The binder covered a largely helical surface of a DUF2742 domain-containing protein from Actinomycetes, together with the loops alongside it. This surface mixed acidic side chains and a few arginines with aromatic and aliphatic patches. The binder was a 72-residue minibinder with four helices. All structures and binding changes described here were predicted by computation, and none was observed in an experiment.

Target sequence: MNRSAEETTYQAVMETRQWLIIDATIDNEVSTEAEEGDPRDVVHLGNSIRKAGWRQNPGWPRDLKGFESWPAPGQETTMTLNAAQWELVLSALVRWSAVSASLGDAESAADAEQDRVIEALIRRQLAEQGWSAA

Starting binder sequence: MITAEEILEADARHYERVGLPPYPYTETVREALARSPEAKAKFVRNFERERAHIGSEGFPSRLLLRVLLDAR

Each round applied one or more replacements to the best design so far, called the incumbent, and was judged against it. All replacements were in the binder.

Round 1 combined R49I, F59H, R62L and R66Y, and gave a large predicted loss. In the incumbent, binder R62 on helix 4 hydrogen-bonded to target T25 and S100 and formed a salt bridge with target D115. Binder R49 paired with target D105, binder R66 with target E107 and D111, and binder F59 lay against target S31. The variant could not be placed reliably on the target. Removing so much positive charge opposite acidic residues was a plausible cause, although no single replacement could be blamed.

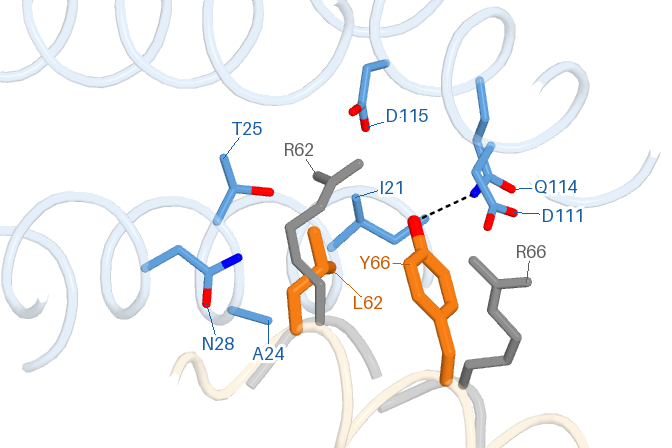
Binder R62L and R66Y near target T25, D111 and D115, with old side chains in gray, new ones in orange and target residues in blue. Dashes in these pictures mark polar contacts in a single prediction; the text counts only contacts that most of the models share.

Round 2 introduced H14F, Y25I, R35M and R72H, and computed binding stayed about level. Binder F14 still touched target S31 and E35 but lacked the histidine's hydrogen bond. Binder I25 kept contact with target F67 while losing target W60, and binder M35 gave up a salt bridge to target E68. At the C-terminus, binder H72 lay against target F67 and E68, its hydrogen bond going to the target backbone at F67 instead of P71. These changes either offset one another or mattered little, and none was kept.

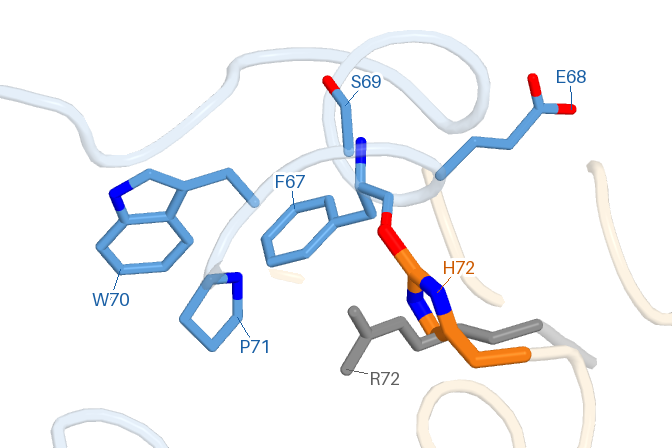
Binder R72H beside the target segment from F67 to P71.

In round 3, Y25R, E31R, R35P and R49E made predicted binding much weaker. Binder Y25 had rested against target W60 and F67, whereas the arginine sat near the like-charged target R50. Binder R31 took over the salt bridge to target E68 that position 35 lost, but binder E49 no longer paired with target D105, and the whole binder shifted. Charge repulsion and a proline in helix 2 may both have contributed.

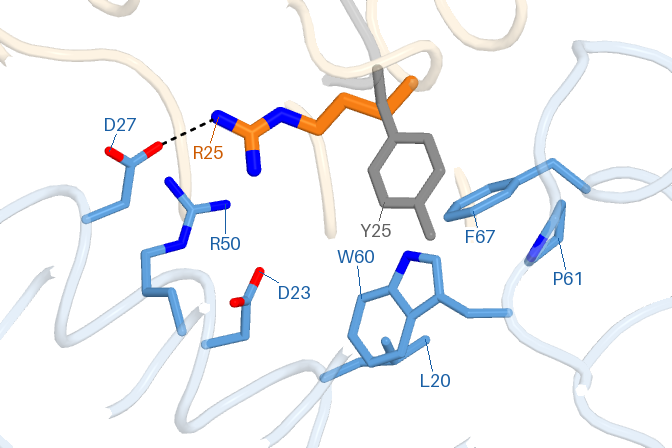
Binder Y25R among target R50, W60 and F67.

Round 4 tested R17K, K42E, S61F and R62M, a set expected to hurt binding severely. Binder R17 and K42 had formed salt bridges with target E35 and E107, respectively, and the small binder S61 had fitted against target A24 and D27, hydrogen-bonding to the latter. No dependable arrangement of the complex emerged. Crowding by the phenylalanine, charge reversal at position 42 and loss of the polar contacts of binder R62 were all possible explanations.

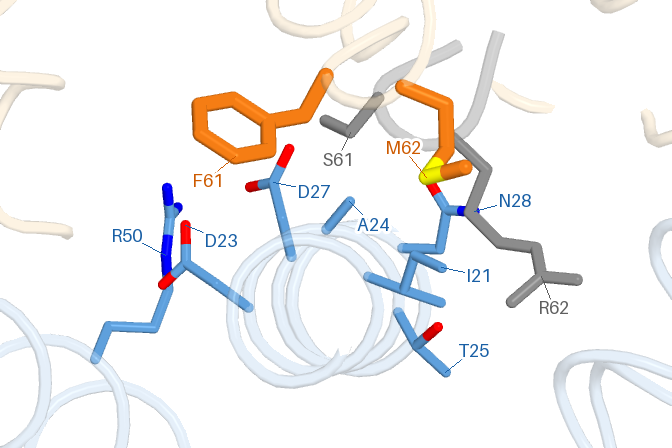
Binder R62M and S61F near target A24, T25, D27 and N28.

With H14F, Y23R, Y25R and E57D in round 5, computed binding went down sharply. Binder Y23 had touched target A24, and binder Y25 the rings of target W60 and F67. The variant's position was too uncertain for new contacts to be assigned. Y25R had now appeared in two heavily penalized sets, which suggested, without isolating the effect, that a positive charge suited this aromatic patch poorly.

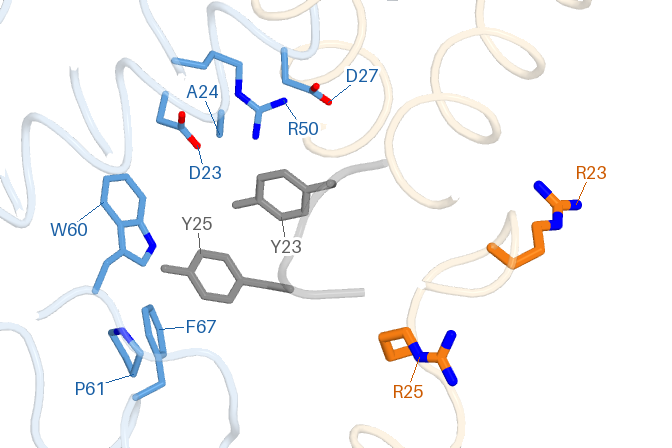
Binder Y23R and Y25R, laid onto the incumbent's pose, near target D27, R50, W60 and F67.

Round 6 made the single replacement R62K, with no appreciable change in predicted binding. Like the arginine, the lysine ran along target A24, T25 and N28, hydrogen-bonded to T25 and reached target D115 for a salt bridge. Contacts with target W96 and S100 were lost, apparently at little cost. The incumbent kept its arginine.

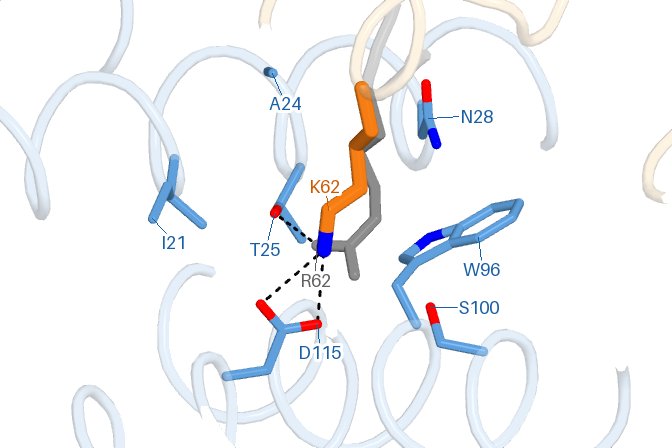
Binder R62K with target T25, N28, W96, S100 and D115.

Round 7 placed R62V at the same site, and the predicted loss was large. Of the arginine's partners, the short, branched valine reached only target A24, leaving no hydrogen bond or salt bridge. Set beside the lysine result, this implied that the position needed a long side chain with a positive tip.

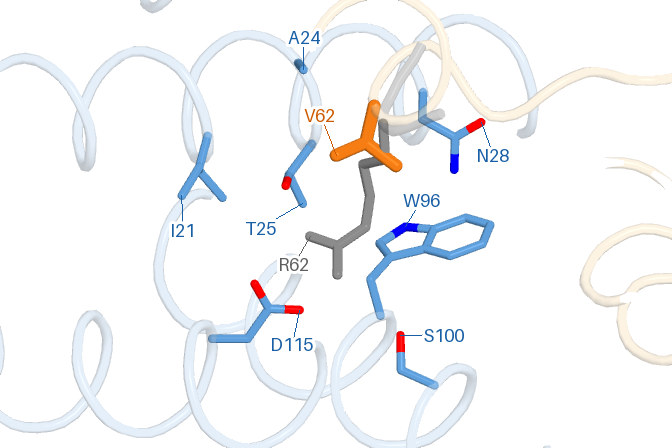
Binder R62V with target A24, T25, N28 and D115.

In round 8, T28M made predicted binding stronger. The threonine, on binder helix 2, had touched only target L64, while the methionine spread across target R62, D63, L64 and F67. A larger, less polar side chain probably filled the space against this loop and the adjoining helix more completely. The variant became the incumbent.

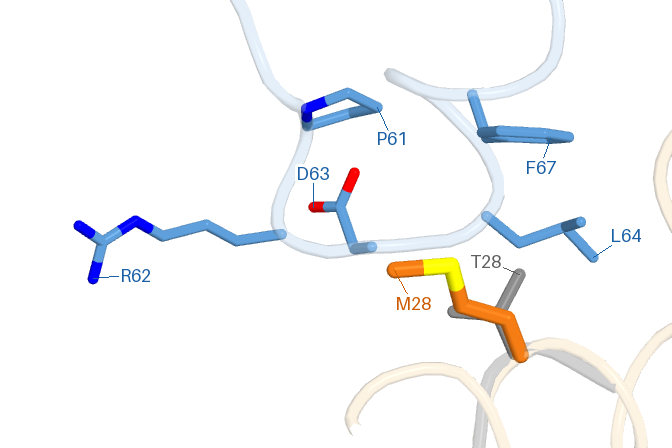
Binder T28M beside target R62, D63, L64 and F67.

Round 9 tried P24E, which left computed binding essentially unchanged. The proline, in a binder loop, had only grazed target R50. The glutamate formed a salt bridge with that residue and lay against target W54, while binder H53 lost its packing with target S102. The added ion pair brought no clear predicted benefit in this design, and the replacement was not retained.

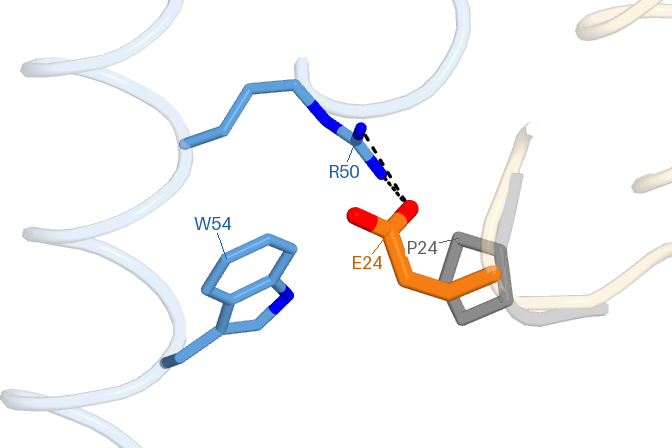
Binder P24E next to target R50 and W54.

Round 10 brought together Y15F, Y23H, A32S and R49E, and predicted binding was weaker. Without the hydroxyl, binder F15 could touch target D27 but not hydrogen-bond to it. Binder position 23 exchanged target D27 and R50 for W54, and binder S32 stayed against target L64. Binder E49 put a negative charge beside target D105, where there had been a salt bridge. That repulsion was a reasonable suspect, though hydrogen bonds to target E35 and W60 also disappeared.

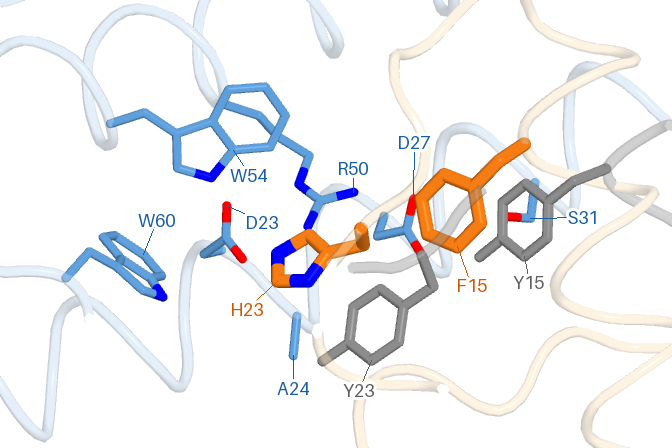
Binder Y23H and Y15F near target D27, R50 and W54.

Y15R, in round 11, was expected neither to help nor to hurt. On binder helix 1, the tyrosine's hydrogen bond to target D27 became a salt bridge, but the arginine also came close to target R50. Attraction and repulsion may have roughly cancelled, and the incumbent stood.

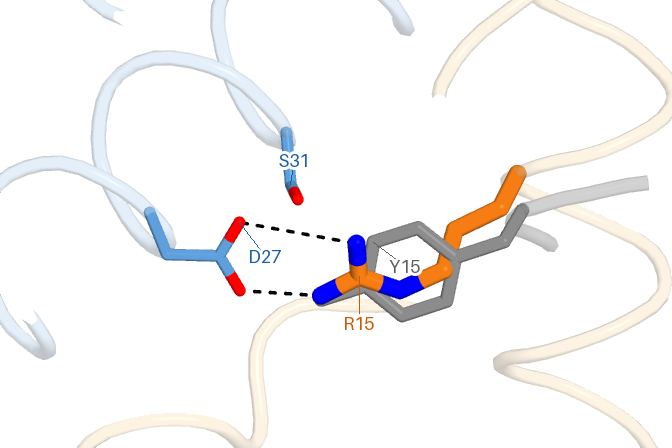
Binder Y15R beside target D27 and S31.

Round 12 examined M28I, and computed binding held steady. The isoleucine covered target R62, D63, L64 and F67 just as the methionine had, so either hydrophobic side chain seemed adequate. Binder Y25 lost its hydrogen bond to target W60 without an evident penalty. Methionine remained in the incumbent.

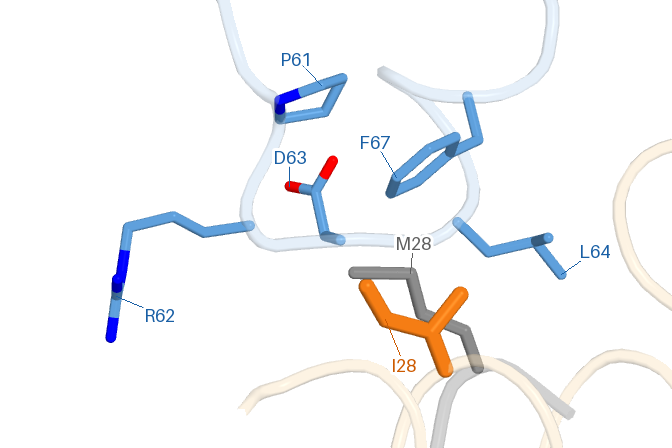
Binder M28I beside target R62, D63, L64 and F67.

Round 13 combined Y15R, Y25M, M28I and F59P for a predicted gain. Binder R15 paired with target D27, this time without a close approach to target R50. Binder M25 lay against target W60 and F67 without the tyrosine's hydrogen bond, and binder I28 preserved the contacts at its position. In the loop before helix 4, binder F59 had touched target S31, T32 and E35, with a backbone hydrogen bond to target N28; the proline instead nestled against target N28, S31 and W96. Because Y15R and M28I had each been neutral alone, the gain probably came from Y25M, F59P or the combination. All four were carried forward.

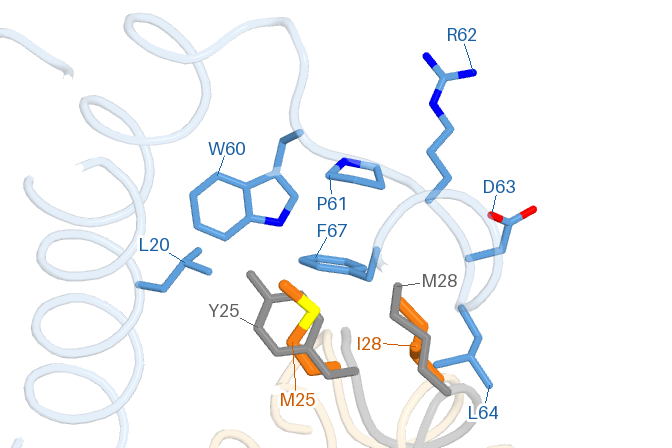
Binder M28I and Y25M near target W60, L64 and F67.

In round 14, R49Y, P59L, P60H and L69W produced little net change in predicted binding. Binder Y49 traded the salt bridge to target D105 for packing against it and a hydrogen bond to the backbone of target L103. Binder L59 only brushed target N28, but binder H60 reached target W96, and binder W69 met target R17, F67 and P71. Meanwhile, binder R62 lost contacts with target T25 and N28, perhaps offsetting the added packing. The set was not kept.

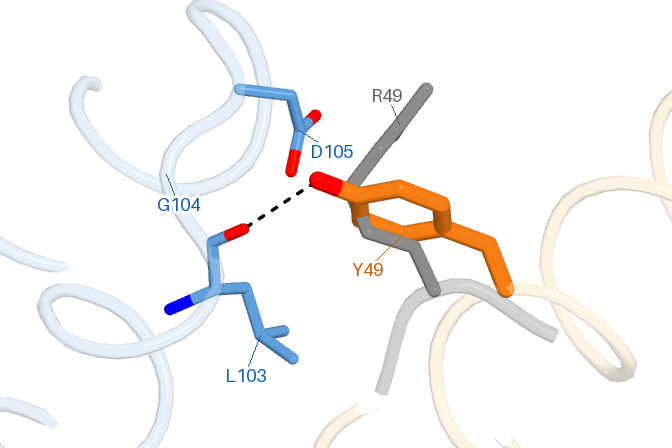
Binder R49Y beside target L103, G104 and D105.

Round 15 applied P24E to the current incumbent, and computed binding went up. The proline had rested against target R50 and W54; the glutamate kept the tryptophan contact and formed a salt bridge with the arginine. Elsewhere, binder R66 gained a hydrogen bond to target Q114. The glutamate's own contacts matched those of round 9, so they did not explain the different outcome, which presumably depended on the replacements adopted in round 13. This variant became the incumbent.

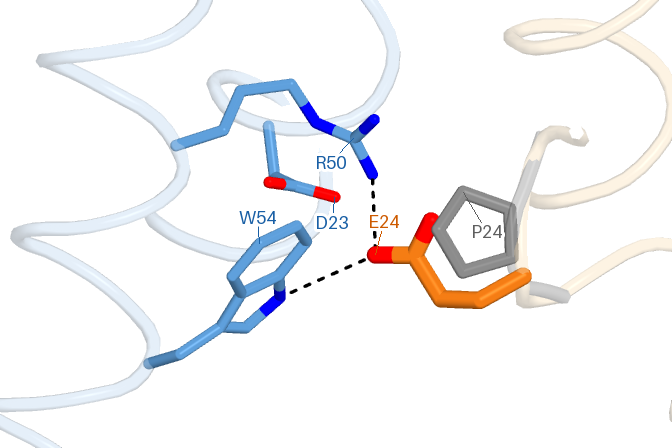
Binder P24E with target D23, R50 and W54.

Round 16 tested R62Y, and predicted binding was far weaker. The tyrosine touched target I21 and hydrogen-bonded to target D111, but gave up the arginine's contacts with target A24, T25, N28, W96, S100 and D115. The bond from binder R66 to target Q114 was also lost. Bulk and a hydroxyl were apparently no substitute for a flexible, positively charged chain.

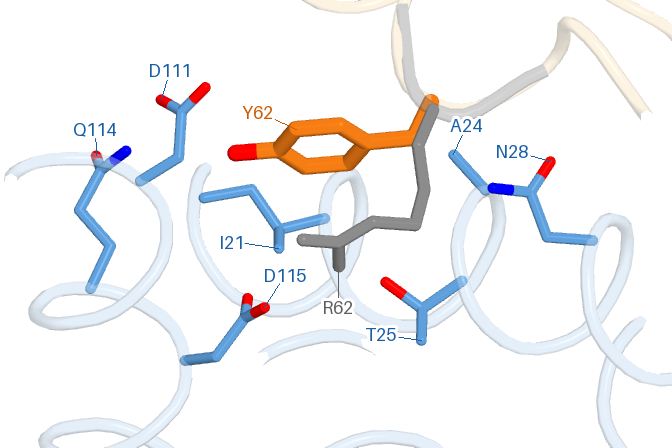
Binder R62Y among target I21, T25, D111 and D115.

R35W, in round 17, resulted in a large predicted loss. The arginine on binder helix 2 had lain against target L64, which the tryptophan scarcely reached. Binder E24 lost its salt bridge to target R50, binder A32 its contact with target L64, and binder P59 its contact with target W96. Since methionine had been tolerated here within the round 2 set, the bulky ring may have disturbed how the binder sat, beyond simply removing a charge.

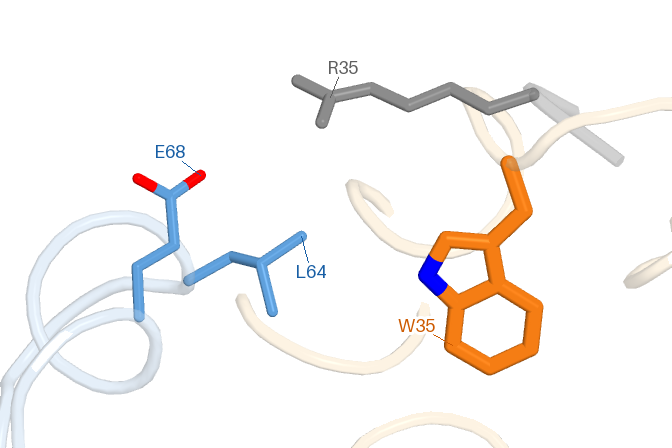
Binder R35W near target L64 and E68.

The best design overall was the one from round 15, which differed from the start by Y15R, P24E, Y25M, T28I and F59P. Its predicted binding was far stronger than that of the starting design, and its interface was modelled with confidence.

Final binder sequence: MITAEEILEADARHRERVGLPPYEMTEIVREALARSPEAKAKFVRNFERERAHIGSEGPPSRLLLRVLLDAR

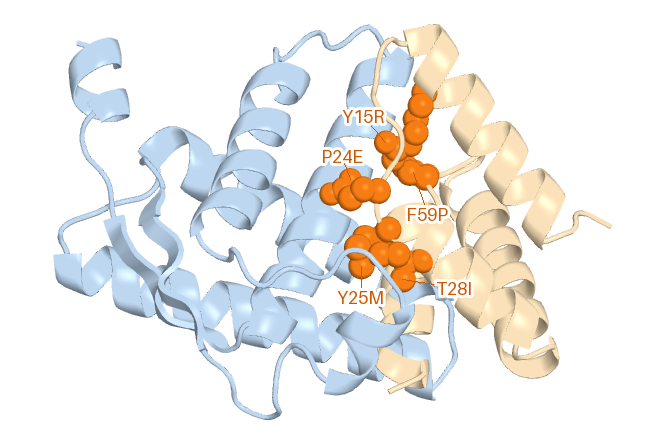
The whole final complex, with the target in pale blue, the binder in pale orange and the side chains that differ from the start as orange spheres.

Taken together, the predictions most clearly favored a long, positively charged side chain at binder position 62, able to run past target T25 and N28 and pair with target D115. Arginine and lysine both served. On helix 2, they favored methionine or isoleucine at position 28, against target L64 and F67. The best design also placed methionine at position 25 beside target F67, proline at 59 against target N28, S31 and W96, and arginine at 15 opposite target D27, although these were supported only as a group. In their company, glutamate at position 24, facing target R50, was expected to help.

The predictions disfavored valine or tyrosine at binder position 62 and tryptophan at 35. With less certainty, because the evidence came from combined replacements, they also argued against arginine at 25, a bulky ring at 61, and acidic residues at 42 or 49, where the best design kept positive charges facing target E107 and D105.